Substitutions in an antibody Fv modelled against an ArsR/SmtB family metalloregulator

The target is a metalloregulator ArsR/SmtB family transcription factor from Actinomycetota, possibly one domain of it.

Target sequence: MPKDLNCCSPLSDQRLSKPNTEQLAVGFAALSDPIRLKVFNIIASSPTEEVCACNLVKPVGRSQPTVSHHLKVLREAGLITSTKRGTWVWYRINTDRLSELRDVLR

Starting Fv, with heavy (HC) and light (LC) chains each numbered sequentially: VH: QVQLQQPGAELVKPGASVKLSCKASGYTSTNHFMHWVKQRPGRGLEWIGRISPLNGLAAYNEKFKSKATLTVDKPSSTAYMALSSLTSADSAVYYCARGVKGYGSPFAYWGQGTTLTVSS VL: QAVVTQESALTTSPGETVTLTCRSSTGAVTDDNAPNWVQEKPDHLFTGLIGGTSNRFPGVPARFSGSLIGDKAALTITGGQTEDEAIYFCALLYGDDWVFGGGTKLTVL

Here is the predicted structure of the unmutated complex.
């Protein structure tokens, strides 16, 4: 028999679709900033499971506009959700979105 | 309908360890911390700690930090509490509890409790 | 280390309104303490009623309401019923830790 012509592996069949790759990349990019990861971790560890934006400035140790920027990036990436209660905005982890990112790394 | 299933009883000897389980069912897409609570007659309720099913990280009441270890197995929806170096003071009913969406709402649903008897 | 104090016992009658209180040794109870109320019936049957001061949990009858009254958290049962005879615990959050009160035995005669 001539040389082996079966050069392709089924490994290519396991690739993420283009839309999944783009959505996943947005999620991972949102977690790639050290301050934003700290914001995320404070929300994830809160004993009330929900955190008011007003209570994040001091533990993060940055200005309110900086904290608000990081909250916006996390929310737009779908990693946190917000609820307005009266005049206050409250944040919690979007566990379904985070599970999608976790599942890629398993 | 949310249910938290715990074994009814455990009998163990002093000095041993035990691993208590709490299996959650009826939840859909939202995860909440699992809390553990100790009840002894005449001593009320004591909060032991909680564990996040998201990242497996636990927080403990300082009184229980050297006694209890909390873990979760997310595929089986089961939380565990291991108690070590058991003494008669550890004889109690142990509950798991879980919350609902909302600010500071961790004690909505309760297991039936596991009665732990530490007998010499 | 905080101590959470509740009335040891209260007596009411069917149809009456009764208020149970929950006091903190560290000062006034506020929304930051996220008061929770839990009912214990025989035999170790625990049911959550209220979280975050006033948030009634799913399935809890409307006669149960939570509030802050003065420096305390309060559970009000409006038009109490005989099946409301139980022990009621409050829990307050201090930093990362929850502390339960000693419980109030409510008798409905």
């Amino acid at each position: 028999m001539p040389k082996d012509l079966n050069c392709c592996s089924p490994l290519s069949d396991q690739r993420l679709s283009k839309p999944n790759t783009e959505q996943l990349a947005v999620g991972f990019a949102a977690l790639s900033d050290p301050i934003r990861l700290k914001v995320f971790n404070i929300i994830a560890s809160s004993p009330t499971e929900e955190v008011c934006a007003c209570n994040l400035v001091k533990p993060v140790g940055r200005s309110q506009p900086t904290v608000s920027h990081h909250l916006k990036v996390l929310r737009e990436a779908g990693l946190i959700t917000s609820t307005k209660r009266g005049t206050w905005v409250w944040y919690r982890i979007n566990t379904d979105r985070l599970s999608e990112l976790r599942d890629v790394l398993r | 309908q949310v249910q938290l299933q715990q074994p009814g009883a455990e009998l163990v000897k002093p000095g041993a360890s035990v691993k208590l389980s709490c299996k959650a069912s009826g939840y859909t897409s939202t995860n909440h911390f699992m809390h553990w609570v100790k009840q002894r007659p005449g001593r009320g309720l004591e909060w032991i700690g909680r564990i996040s099913p998201l990242n497996g990280l636990a927080a403990y009441n300082e009184k229980f930090k050297s006694k209890a270890t909390l873990t979760v197995d997310k595929p089986s929806s089961t939380a565990y509490m291991a108690l070590s170096s058991l003494t008669s003071a550890d004889s109690a009913v142990y509950y798991c509890a879980r919350g609902v969406k909302g600010y500071g709402s961790p004690f909505a649903y309760w297991g039936q409790g596991t009665t732990l008897t530490v007998s010499s | 280390q905080a101590v959470v104090t509740q009335e040891s016992a209260l007596t009411t009658s069917p149809g009456e309104t009764v208020t149970l209180t929950c006091r903190s040794s560290t000062g006034a109870v506020t929304d930051d303490n996220a008061p929770n109320w839990v009912q214990e019936k025989p035999d170790h049957l625990f049911t959550g009623l209220i979280g975050g001061t006033s948030n009634r949990f799913p399935g809890v009858p409307a006669r149960f309401s939570g509030s802050l009254i003065g420096d305390k958290a309060a559970l009000t049962i409006t038009g109490g019923q005989t099946e409301d005879e139980a022990i009621y615990f409050c829990a307050l959050l201090y930093g990362d830790d929850w502390v339960f009160g000693g419980g109030t035995k409510l008798t409905v005669l």

All structures and effects on binding are estimates from a structure prediction model, not measurements.

If HC S52A and L54F are made, binding is predicted to be better. Position 52 has no stable target contact as either serine or alanine. HC Leu54, also in CDR-H2, lies against target Ile93 and Leu98, whereas Phe54 meets Ala44, Ile93 and Thr95. The broad ring plausibly suits this largely nonpolar patch, although its effect is not isolated. This mutant becomes the working design.

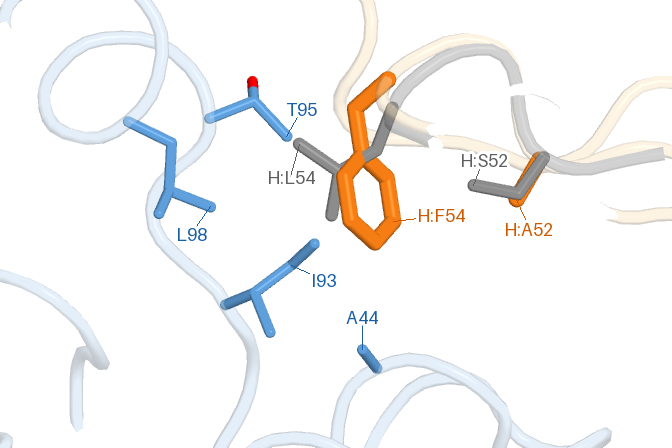
HC L54F and S52A near target Ala44, Ile93, Thr95 and Leu98, with old side chains gray, new ones orange and target residues blue. Throughout, dashed lines are the polar contacts of just the one model drawn; the text follows the consensus of the predictions, so the two can differ.

The next mutant carries HC N31S, K101P and Y103V and, put simply, is expected to stick far less tightly. Beforehand, HC Asn31 rests on target Thr95, HC Lys101 grazes Glu50, Thr83 and Arg92, and HC Tyr103 covers Thr48 and Trp90. The mutant cannot be placed reliably, so its contacts are unknown. Proline may constrain CDR-H3 unfavorably, but any of the substitutions could be responsible. None is kept.

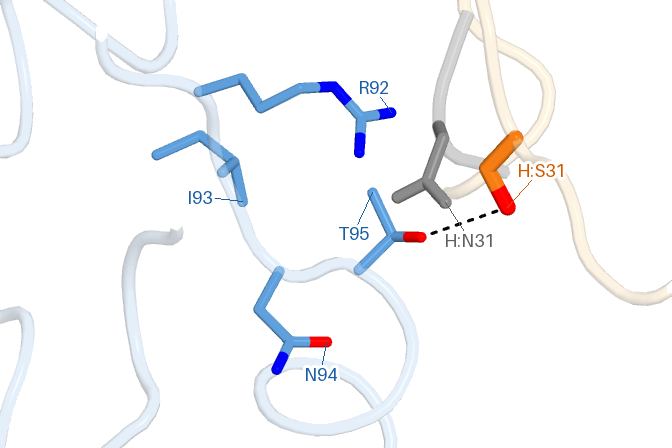
HC N31S beside target Arg92, Ile93, Asn94 and Thr95.

Predicted affinity after HC F54I and G104Q stands far below that of the working design, and no dependable complex emerges. Isoleucine replaces the HC Phe54 ring with a smaller, branched group. HC Gly104 forms a main-chain hydrogen bond with the backbone of target Thr48, a close approach that may leave little room for glutamine. Both substitutions are dropped.

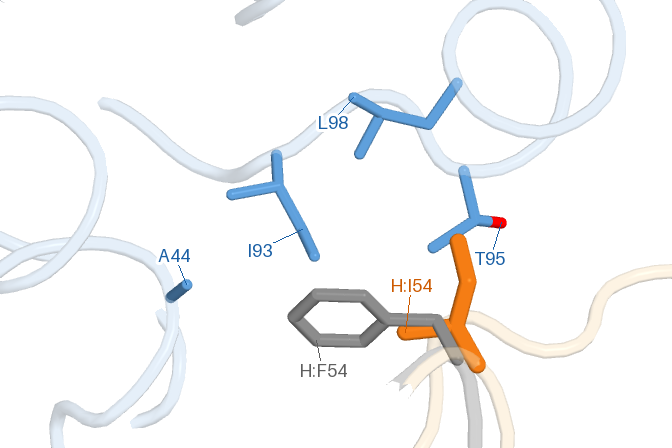
HC F54I laid onto the earlier pose, with target Ala44, Ile93, Thr95 and Leu98.

The binder with HC N31T, LC D96F and LC W98V is a much weaker predicted hit than the working design. The substitutions alter the residue against target Thr95 and two CDR-L3 residues that only brush target Pro47. Such light contacts do not explain the loss, and the mutant's placement is too uncertain to interpret. It is set aside.

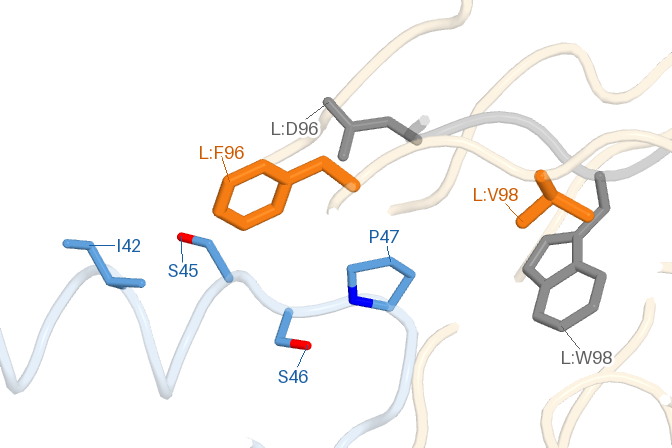
LC D96F and W98V near target Ile42, Ser45, Ser46 and Pro47.

With HC F33W and LC D96E, modelled binding weakens sharply, leaving no reliable structure. HC Phe33 in CDR-H1 sits against target Ser45, Ser46 and Glu49 and makes a backbone hydrogen bond to Glu49. Tryptophan may fit this site poorly, while the LC substitution keeps its charge at the edge of target Pro47. The working design is unchanged.

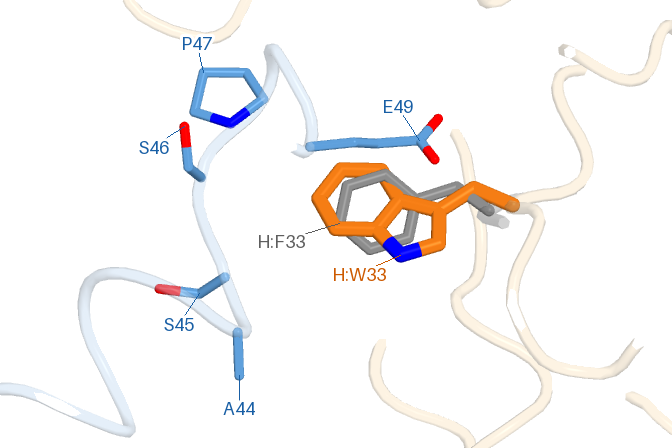
HC F33W among target Ala44, Ser45, Ser46, Pro47 and Glu49.

Once HC F33Y, R50N and F54W are introduced, the computed interaction weakens greatly and its geometry becomes uncertain. Both interface phenylalanines gain size and a polar group, and asparagine may be too short to reproduce the hydrogen bond from HC Arg50 to the backbone of target Ser45. These effects cannot be separated, and the mutant is discarded.

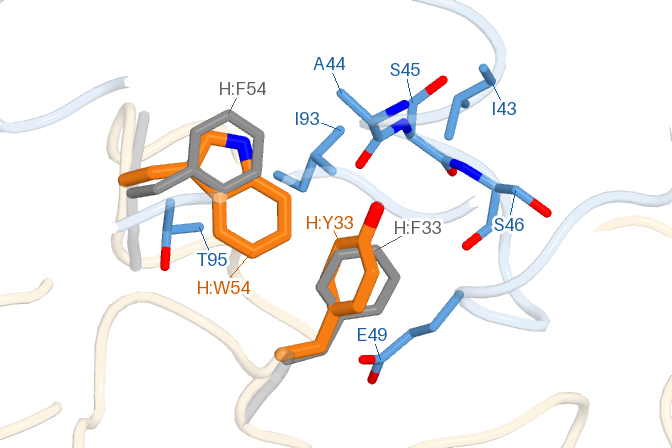
HC F54W and F33Y laid onto the earlier pose, with target Ala44, Ser45, Glu49, Ile93 and Thr95.

If HC F33T, F54L and G102P are made, binding is likely to be far poorer. The first two remove the rings that lie against the target loop and the Ile93 patch. HC Gly102 makes a backbone hydrogen bond to target Glu50, which proline, rigid and lacking an amide hydrogen, could disrupt. No trustworthy structure is available to test this, and none of the three is retained.

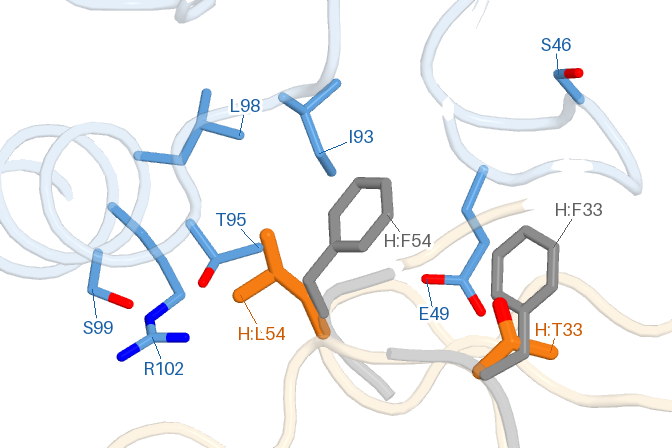
HC F33T and F54L laid onto the earlier pose, with target Ser46, Glu49, Ile93, Thr95 and Leu98.

Combining HC F54Y, HC G102M and LC D96I is predicted to make the binder stick much less tightly, with no well-defined placement. Tyrosine adds a hydroxyl at the mostly nonpolar Ile93 patch, and isoleucine removes a charge near target Pro47. Methionine adds bulk where the HC backbone meets target Glu50 and may crowd it. The working design stays.

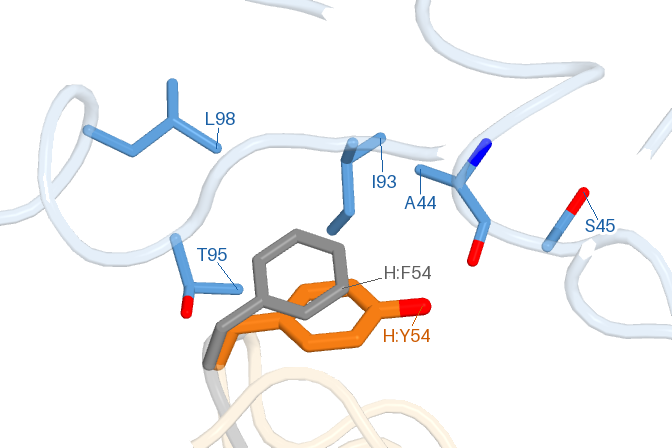
HC F54Y laid onto the earlier pose, with target Ala44, Ser45, Ile93, Thr95 and Leu98.

Computed affinity after HC G102R and G104S falls far below that of the working design, and the complex cannot be modelled with confidence. Only the CDR-H3 glycines that bond to target Glu50 and Thr48 change here, so at least one of these replacements is poorly tolerated. The loop probably needs glycine's small size or backbone freedom. Both glycines remain.

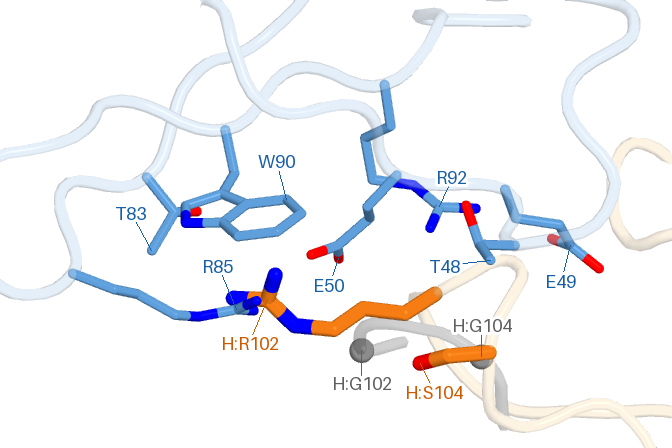
HC G102R and G104S laid onto the earlier pose, with target Thr48, Glu49, Glu50, Arg85, Trp90 and Arg92.

The binder with HC N31L, HC K101L and LC D96T is computed to be a far weaker hit and has no credible bound arrangement. The leucines replace polar side chains beside target Thr95 and near Glu50, Thr83 and Arg92, where hydrocarbon may be a poor match. The LC substitution near target Pro47 could also contribute. The mutant is not carried forward.

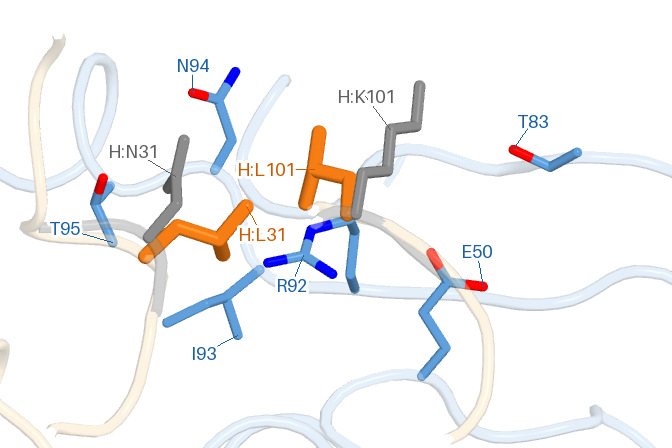
HC N31L and K101L laid onto the earlier pose, with target Glu50, Thr83, Arg92 and Thr95.

With HC N31D and F33G, predicted binding weakens severely, and the new contacts cannot be determined. Aspartate adds a charge beside target Thr95 while keeping asparagine's shape. Glycine removes the entire ring that lies against target Ser45, Ser46 and Glu49, making it the likelier cause. The pair is rejected.

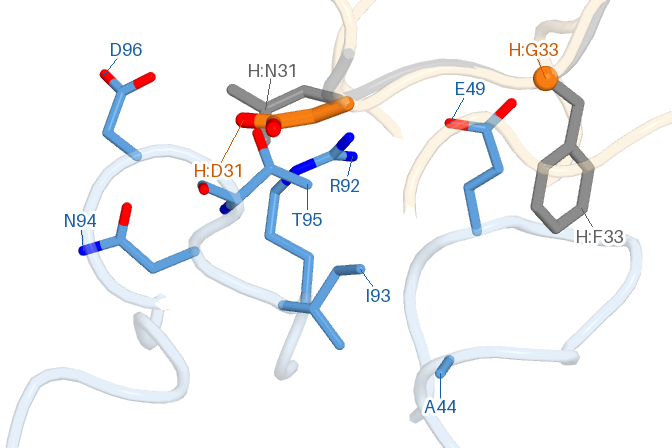
HC N31D and F33G near target Ala44, Glu49, Arg92 and Thr95.

Once HC T30G and Y103R are introduced, the modelled interaction weakens greatly. HC position 30 skims target Thr95 both before and after. HC Arg103 keeps tyrosine's contacts with target Thr48 and Trp90 and adds packing and a backbone hydrogen bond with Glu50. However, HC Gly102 loses its bond to Glu50, and HC Phe54 leaves Ile93. The local gain appears to come at the expense of established contacts, and the working design is retained.

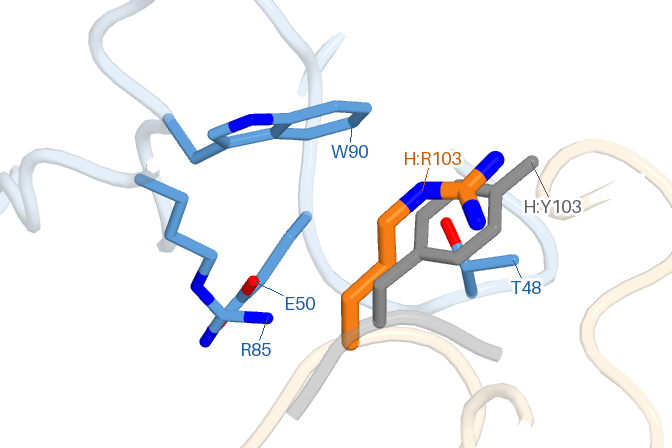
HC Y103R with target Thr48, Glu50, Arg85 and Trp90.

If HC N31D, A52S and K101R are made, binding is likely to be better. HC Asp31 still rests on target Thr95 and adds backbone hydrogen bonds to Arg92 and Thr95. The restored HC Ser52 bonds to the backbone of target Ala44, which alanine's side chain cannot do. HC Arg101 lies against target Arg92 despite their like charges, where lysine made only glancing contact.

Elsewhere, HC Phe33 reaches target Ala44, HC Phe54 reaches Leu98, and HC Asn55 hydrogen-bonds to Asn41. The gain seems distributed and cannot be assigned to one substitution, though it suggests that aspartate was not the main problem in the F33G mutant. This becomes the working design.

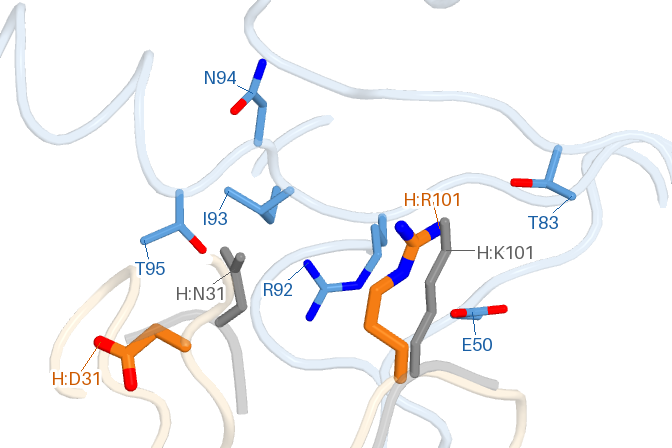
HC N31D and K101R near target Glu50, Thr83, Arg92 and Thr95.

Together, HC Y103A, LC D31T and LC W98Y are expected to leave the binder sticking about as tightly as before. HC Ala103 gives up tyrosine's contact with target Thr48 but keeps Trp90 and meets Glu50. LC Tyr98 hydrogen-bonds to the backbone of target Pro47, which tryptophan only brushed, and HC Arg50 gains contact with that proline. LC position 31 has no lasting target contact in either form. Gains and losses may cancel, and the mutant is not adopted.

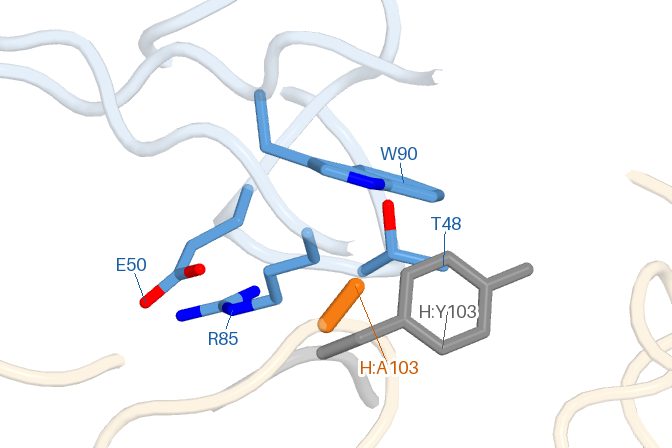
HC Y103A with target Thr48, Glu50, Arg85 and Trp90.

Predicted affinity after HC F54L and R101K stands below that of the working design. HC Leu54 keeps target Leu98 and gains Thr95 and a backbone hydrogen bond to Arg102, but loses Ala44 and Ile93. HC Lys101 still lies against target Arg92. HC Phe33 and Ser52 both lose Ala44, and HC Asp31 loses its bond to Thr95. The ring may help seat the neighboring loops, although the lysine could share responsibility. Neither reversion is kept.

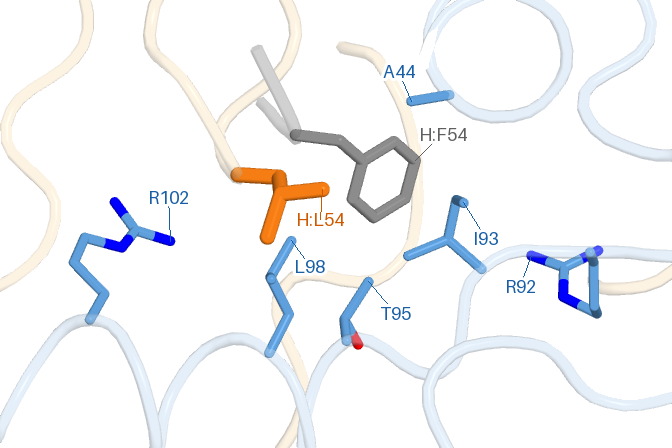
HC F54L with target Ala44, Arg92, Ile93, Thr95, Leu98 and Arg102.

The binder with HC Y103A, LC Y94V and LC W98Y is a stronger predicted hit than the working design. HC Ala103 again trades target Thr48 for Glu50 while keeping Trp90. LC Tyr98 now both bonds to and rests against target Pro47. HC Arg50 gains Pro47 but loses its bond to Ser45, while HC Asp31 loses its bond to Thr95 and HC Phe33 leaves Ala44.

This mutant differs from the earlier Y103A mutant only in carrying LC Y94V instead of LC D31T. Neither position holds a stable target contact, so any influence is presumably indirect. All three substitutions are kept.

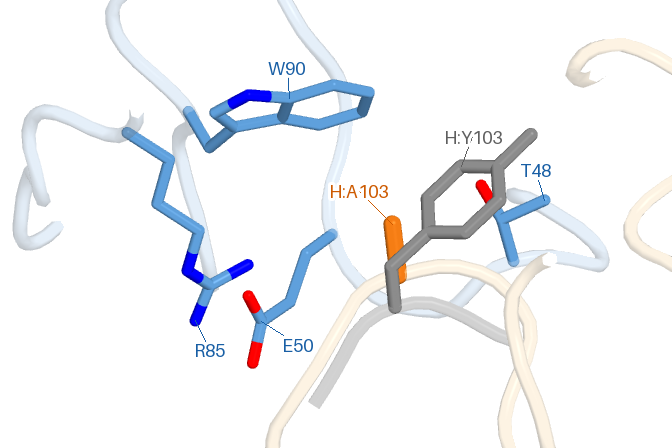
HC Y103A alongside target Thr48, Glu50, Arg85 and Trp90.

This last mutant is the best overall, with a confidently modelled interface and predicted binding far better than that of the starting Fv. It carries HC N31D, L54F, K101R and Y103A, and LC Y94V and W98Y.

Final sequence: VH: QVQLQQPGAELVKPGASVKLSCKASGYTSTDHFMHWVKQRPGRGLEWIGRISPFNGLAAYNEKFKSKATLTVDKPSSTAYMALSSLTSADSAVYYCARGVRGAGSPFAYWGQGTTLTVSS VL: QAVVTQESALTTSPGETVTLTCRSSTGAVTDDNAPNWVQEKPDHLFTGLIGGTSNRFPGVPARFSGSLIGDKAALTITGGQTEDEAIYFCALLVGDDYVFGGGTKLTVL

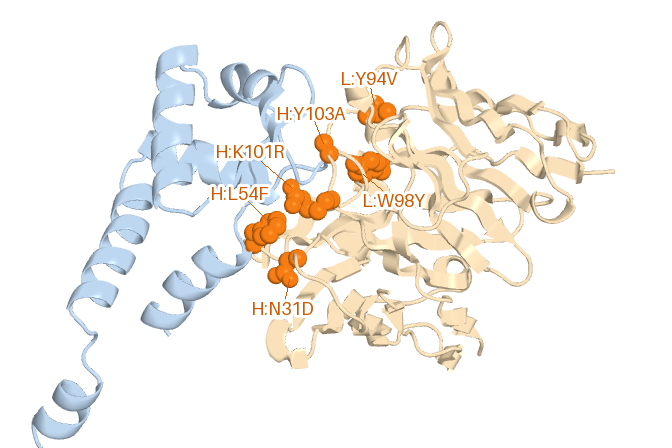
The whole final complex, with the target pale blue, the binder pale orange and side chains that differ from the start as orange spheres.

The predictions favor a binder that closely grips the target loop from Ser46 to Glu50. HC His32 hydrogen-bonds to Glu49, HC Phe33 lays its ring against Ser45, Ser46 and Glu49, and HC Gly102 and Gly104 bond through their backbones to Glu50 and Thr48. Target Pro47 is met by HC Arg50, LC Leu93 and LC Tyr98, the last also bonding to its backbone. At HC 103, alanine is enough to contact target Trp90.

Beside this loop, the models favor phenylalanine at HC 54 for target Ala44, Ile93 and Leu98, with small hydrogen-bonding side chains at HC 52 and 55 for the Ala44 backbone, Asn41 and Ser45. They also favor HC Asp31 near target Arg92 and Thr95, and HC Arg101, which finally forms a salt bridge with Glu50 despite nearby Arg85 and Arg92.

The predictions argue against replacing HC Phe33, Phe54, Gly102 or Gly104, and against gaining a local contact by displacing established ones. Every mutant altering LC Asp96 also fares poorly, for reasons its contacts do not reveal. Because the substitutions are always tested in combination, these preferences for individual positions remain inferences.